# Reading a minibinder's interface with a helix-turn-helix regulator

The target is a helix-turn-helix transcriptional regulator from Actinomycetes: MCLIRHMEDGSRDSVPEVGVSEVGGSPAGDPPTGVEWARHFELLADPTRLHLLSHMHLHPDSPVADLARAAGVTRTAASQALRVLREEGWVEARREGRTMRYRLIDDVAHRVLHFMGHRHT

The starting minibinder has 70 residues: MTPKERKRRRDLEDFLFMKNEAGRLKAHIEERERREGRSRRGRREIKNIKRLHRMVLRHFAIRTREYMAQ

Co-folded model of the target and the binder:
């Protein structure tokens, strides 16, 4: 289930413009290169990885069994996808007893998933 | 700065960040179509990236409505 949370009413003075022209690349003040961003999109675009990341974003420290269920794949497939994400530095694994638990640690992935309506605390 | 002001600044920063990401994503799709649009594997991967792009754009509309309603 995807929970969408609207912004809290507060001290807002301005409204972002809708429909502003998109700019392909932003040379001034933009630290990432096109190659880095391309890799980022490739990792996020895969449906299995996107589902795993979305679940970890909402439920940090999830075990493989929960992640596999959420993504609709086998535990083996989930583990293989998690290995890719871990090698890329996007997730970290923590052993808790006999259970491996995973959490999202990549800042860009976190911000993208947050923007797409995943819940905040 | 107050806690409310810090949250508002973070929300605006996230909005501007995602505006730049959407532009880069569109450019990436166009590049992939030129490079790999003929193969079955390439078309499948481009389809997934386009789906991600549509999701991002949909959420711009949602965030704008939420911002204006608050």
């Amino acid at each position: 289930m995807c929970l969408i949370r609207h912004m809290e009413d507060g001290s807002r003075d301005s409204v972002p413009e809708v429909g502003v022209s998109e700019v392909g690349g932003s040379p001034a003040g933009d630290p990432p290169t096109g190659v880095e961003w391309a890799r980022h999109f490739e990792l996020l675009a895969d449906p299995t990885r996107l589902h795993l990341l979305s679940h970890m974003h909402l439920h940090p420290d999830s075990p493989v069994a929960d992640l596999a269920r959420a993504a609709g794949v086998t535990r083996t497939a989930a583990s293989q996808a998690l290995r890719v994400l871990r090698e890329e530095g996007w997730v970290e694994a923590r052993r808790e007893g006999r259970t491996m638990r995973y959490r999202l640690i990549d800042d860009v992935a976190h911000r993208v998933l947050h923007f797409m309506g995943h819940r905040h605390t | 700065m107050t806690p409310k002001e810090r949250k508002r600044r973070r929300d605006l920063e996230d909005f501007l960040f995602m505006k730049n990401e959407a532009g880069r994503l569109k450019a990436h799709i166009e590049e992939r179509e030129r490079r790999e649009g003929r193969s079955r594997r390439g078309r499948r991967e481009i389809k997934n990236i386009k789906r991600l792009h549509r999701m991002v754009l949909r959420h711009f509309a949602i965030r704008t409505r939420e911002y204006m309603a608050q």

The site spans two largely helical stretches of the target. One presents W37, A38, F41, E42, L44, A45, P47 and L50; the other presents V108, R111, V112, H114, F115 and M116, followed by R119 in a loop. Two binder helices lie across them.

Every structure and binding outcome here comes from computation rather than experiment. Each design is made from, and compared with, the parent sequence, meaning the best so far.

## The rim and outlying positions

How does R to F at position 51 alter the interaction with the target?

Prediction: It diminishes it. The binder's R51, on helix 2, only grazes target A45, P47 and L50, and with phenylalanine the binder cannot be placed reliably. This rim position may suit a flexible, charged side chain better than an oily ring.

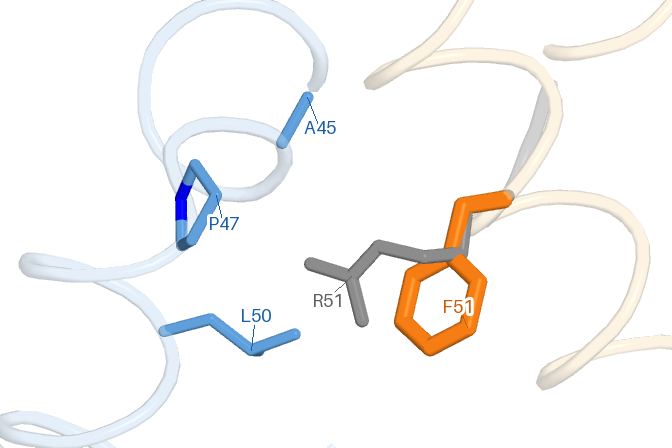
R to F at position 51, with the old side chain gray, the new one orange, and target A45, P47 and L50 blue. Here and below, any dashes link polar atoms that lie close in one sampled model; some don't hold up in repeat predictions, and the text doesn't count them.

What does M to V at position 68 do to the strength of the complex?

Prediction: Nothing notable. The pose shifts, but neither residue, near the end of helix 2, keeps a contact with the target.

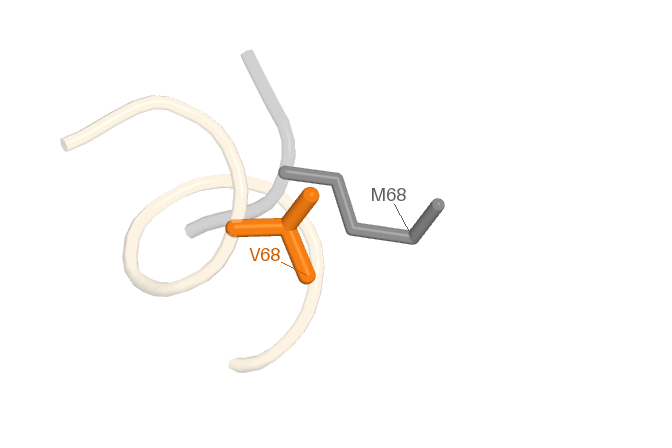
M to V at position 68, with no target residue close enough to draw.

Does R to V at position 8 improve binding?

Prediction: No, it is a regression. The binder's R8, early in helix 1, has no lasting target contact, yet valine leaves the pose uncertain. The contacts do not explain the loss.

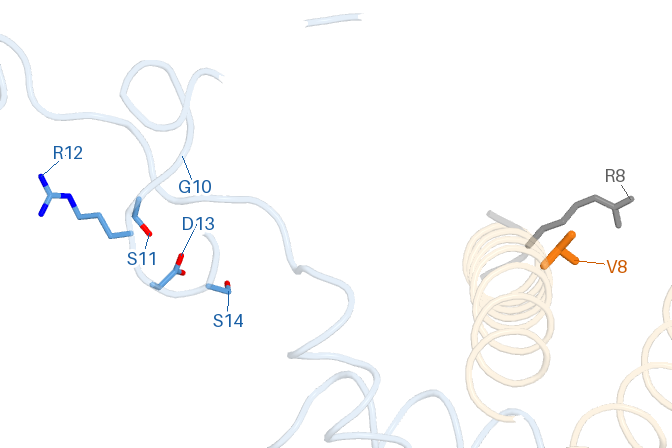
R to V at position 8, with target G10 through S14.

How does R to W at position 8 affect the interaction?

Prediction: It greatly diminishes it, and again no dependable pose emerges. Both a small and a large hydrophobic replacement fare badly, so arginine's charge or polarity may matter even without a fixed partner.

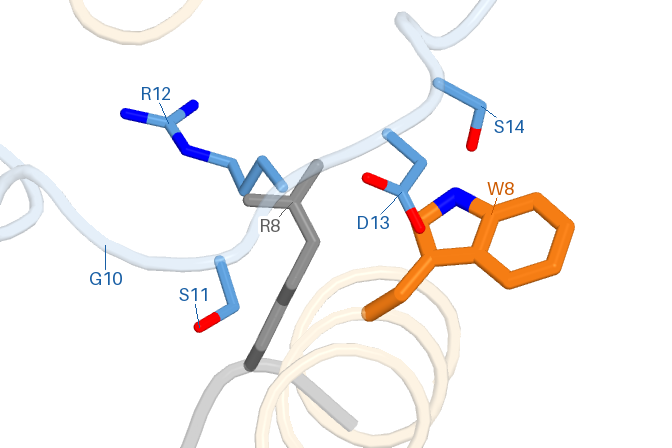
R to W at position 8, with target G10 through S14.

## The helix faces over target F41, A45 and M116

What do H to L at position 28 and H to I at position 59 together do to the complex?

Prediction: They weaken it. In the parent sequence, H28 lies against target A38 and F41 and hydrogen-bonds to E42, while H59 rests on target F115 and M116 and bonds to the M116 backbone. Neither new side chain can make such bonds, and the pose becomes uncertain. Lost polar contacts are a plausible cause, but neither mutation is tested alone.

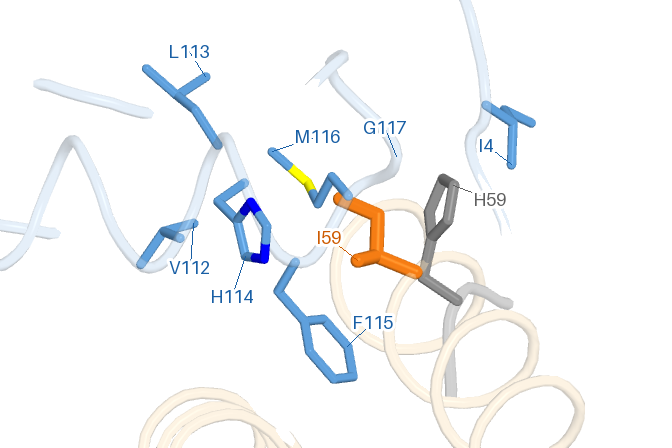
H to I at position 59, with target residues including F115 and M116.

Is L to M at position 52 an improvement?

Prediction: No, a step back. The binder's L52 nestles among target L44, A45 and M116, whereas methionine gives no trustworthy placement. Both are hydrophobic, which suggests that leucine's compact, branched shape matters here.

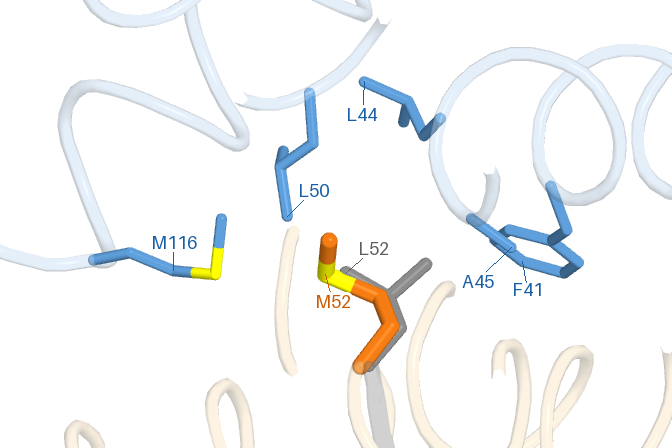
L to M at position 52, with target residues including L44, A45 and M116.

How does I to L at position 49 change the interaction?

Prediction: It enhances it. On helix 2, I49 touches only target A45, while leucine also reaches F41 and E42. Moving the branch one carbon outward seems to fit this surface better. The pose shifts, and the gain comes despite binder R63 approaching the similarly charged target R119. This design becomes the parent sequence.

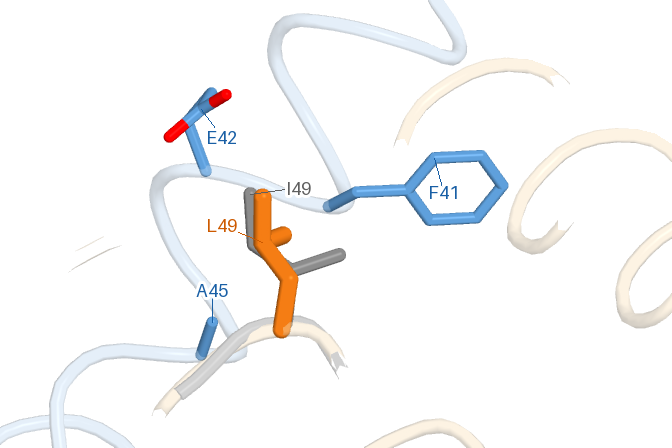
I to L at position 49, with target F41, E42 and A45.

## The polar flanks and nearby surface

What do N to D at position 48 and R to A at position 63 do to the strength of the complex?

Prediction: They weaken it. Aspartate keeps asparagine's contacts with target A45 and P47. Alanine still touches target F115 and avoids the repulsion from R119, but gives up arginine's hydrogen bonds to the H114 and F115 backbone. The cost could come from the new acid, the loss of a long basic side chain, or both.

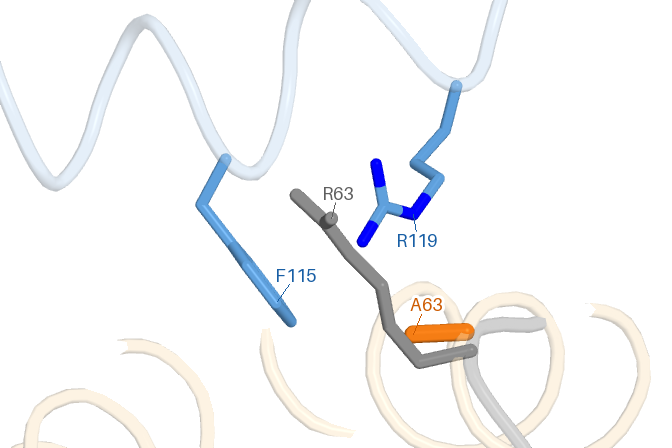
R to A at position 63, with target F115 and R119.

Do F to I at position 15 and R to K at position 32 improve binding?

Prediction: Yes, they do. Position 15 skims target F115 before and after, and lysine preserves the salt bridge to target E42. Elsewhere, binder D14 gains contact with target F115, while binder F17 leaves target W37. These changes offer no clear explanation, and neither mutation can take the credit alone. Both join the parent sequence.

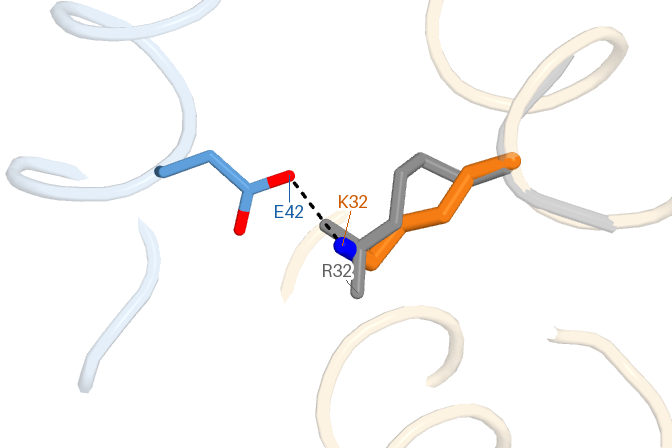
R to K at position 32, with target E42.

How do A to T at position 27 and H to K at position 53 alter the interaction?

Prediction: They leave it essentially unaltered. Neither position holds a target contact before or after, which probably explains the tolerance. The parent sequence stays as it is.

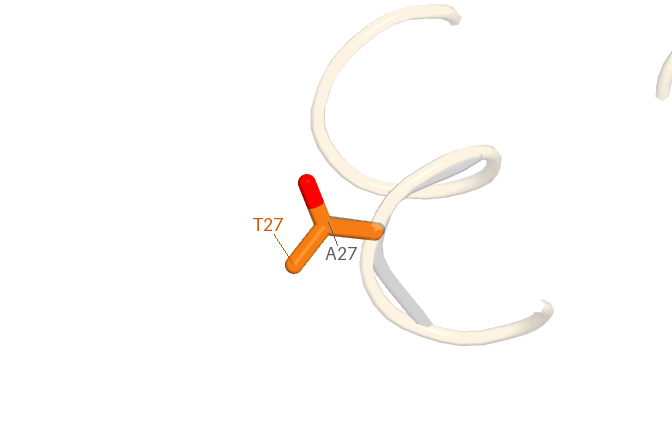
A to T at position 27, with no target residue near enough to show.

## Around target W37, F41 and F115

What do D to E at position 14 and L to W at position 25 do to the complex?

Prediction: Nothing notable. Leucine touches target F41, and tryptophan adds W37 and V112. Glutamate, however, only brushes target H114 and F115, where aspartate rests against F115. As the pose shifts, binder I29 and L52 gain contact with target F41 and binder R24 loses it. Gains and losses may cancel, and neither mutation is kept.

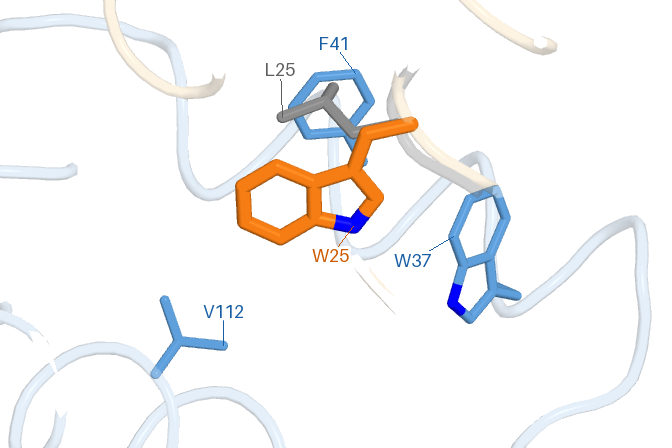
L to W at position 25, with target W37, F41 and V112.

Does L to V at position 25 make a better binder?

Prediction: No, a poorer one. Valine still meets target F41, as binder E21 now does, but binder L52 loses target L44. A shorter side chain that is less comfortable in a helix may disturb the surrounding packing.

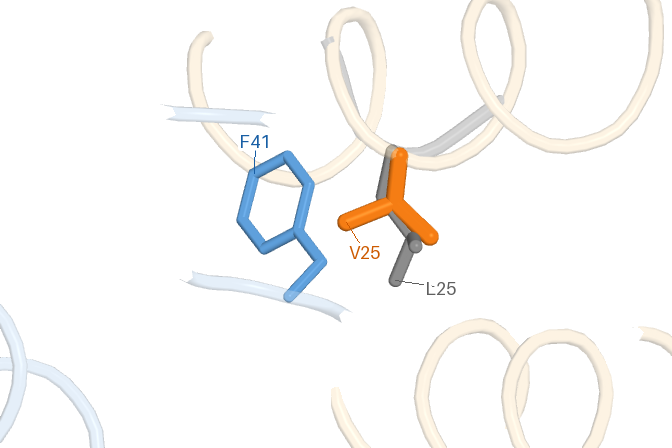
L to V at position 25, with target F41.

How does D to V at position 14 affect the interaction?

Prediction: It diminishes it. Both residues lie against target F115, although the pose shifts and binder K32 presses against target E42. In the starting design D14 forms a salt bridge with target R111, so an acid may suit this neighborhood. That would fit the tolerance of glutamate in the paired design.

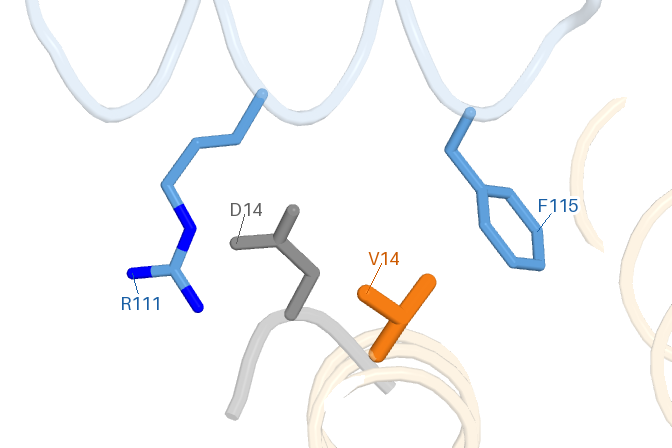
D to V at position 14, with target R111 and F115.

What does L to E at position 49 do to the strength of the complex?

Prediction: It weakens it. Glutamate keeps target A45 but loses leucine's packing against F41 and E42, and sets its negative charge beside that of E42. Binder H28 also loses its hydrogen bond to that target residue. Repulsion and poorer packing probably both contribute.

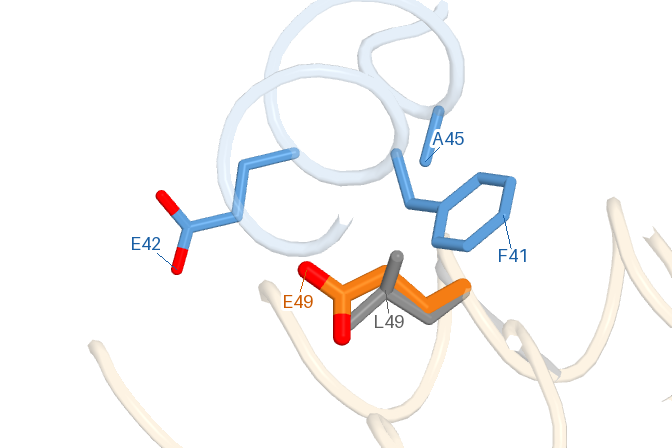
L to E at position 49, with target F41, E42 and A45.

Is K to H at position 26 an improvement?

Prediction: No; binding is neither better nor worse. Although next to binder L25, neither side chain engages the target consistently. Lysine stays.

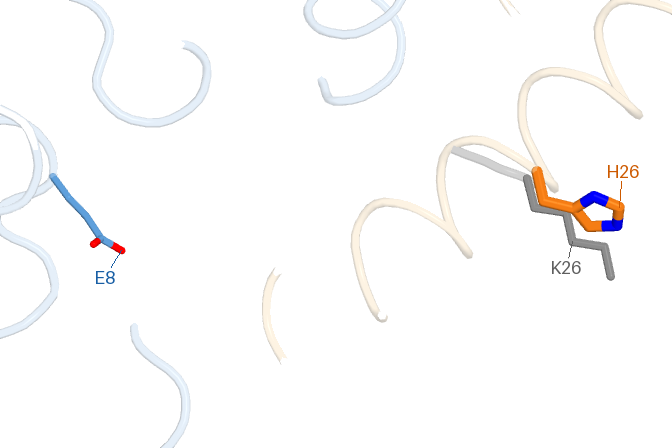
K to H at position 26, with target E8.

How does E to F at position 21 change the interaction?

Prediction: It enhances it. In the parent sequence, E21 on helix 1 scarcely reaches target F41. Phenylalanine settles among W37, F41, L44 and V112, bridging both stretches of the site. Binder F17 also regains target W37, and binder H28 packs against target E42. An aromatic ring likely suits this oily patch better than a charge that is costly to bury. The mutation joins the parent sequence.

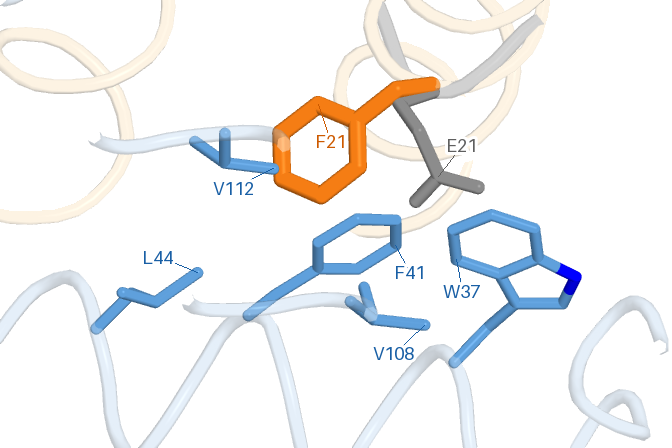
E to F at position 21, with target W37, F41, L44, V108 and V112.

## Helix 2 beside target F115

What does R to K at position 63 do to the complex?

Prediction: Nothing notable. In a shifted pose, lysine stays against target F115 but lacks arginine's hydrogen bond to its backbone. That bond therefore seems dispensable, a reason not to blame lost hydrogen bonds alone for the earlier design with alanine here. Arginine stays.

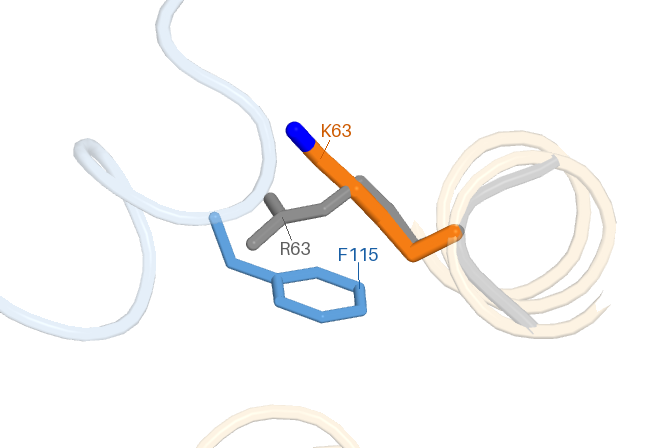
R to K at position 63, with target F115.

Does F to L at position 60 improve binding?

Prediction: No, it remains about the same. The pose shifts, but leucine contacts target F115 as phenylalanine does, suggesting that a ring is optional here. The parent sequence is unchanged.

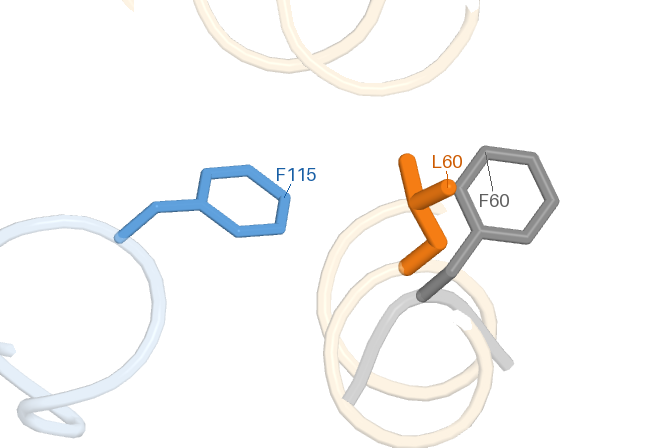
F to L at position 60, with target F115.

## The whole interface

The best design carries F to I at position 15, E to F at position 21, R to K at position 32 and I to L at position 49. It has a confidently modelled interface and is predicted to bind far better than the start.

Its sequence is: MTPKERKRRRDLEDILFMKNFAGRLKAHIEEKERREGRSRRGRREIKNLKRLHRMVLRHFAIRTREYMAQ

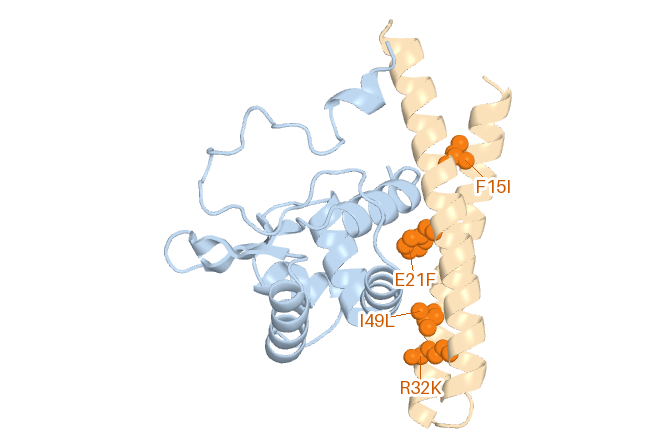
The final complex, with the target pale blue, the binder pale orange and the side chains that differ from the start as orange spheres.

So what does this target want? The predictions favor well-fitted hydrophobic side chains at the center: binder F21 among target W37, F41, L44 and V112, and leucines at binder positions 49 and 52 around target A45. Position 25 prefers leucine to valine. Binder F17, M18, M55 and either F or L at position 60 extend the packing across the site.

Around this center, they favor keeping polar partners: binder H28 and a basic residue at position 32 for target E42, an acid at position 14 near target R111, and H59 and a long basic residue at position 63 beside target F115 and M116. Several of these preferences rest on paired mutations and are less certain. The predictions argue against an acid at position 49, valine at position 14, methionine at position 52, and hydrophobic replacements for binder R8 or R51, however little those arginines appear to touch.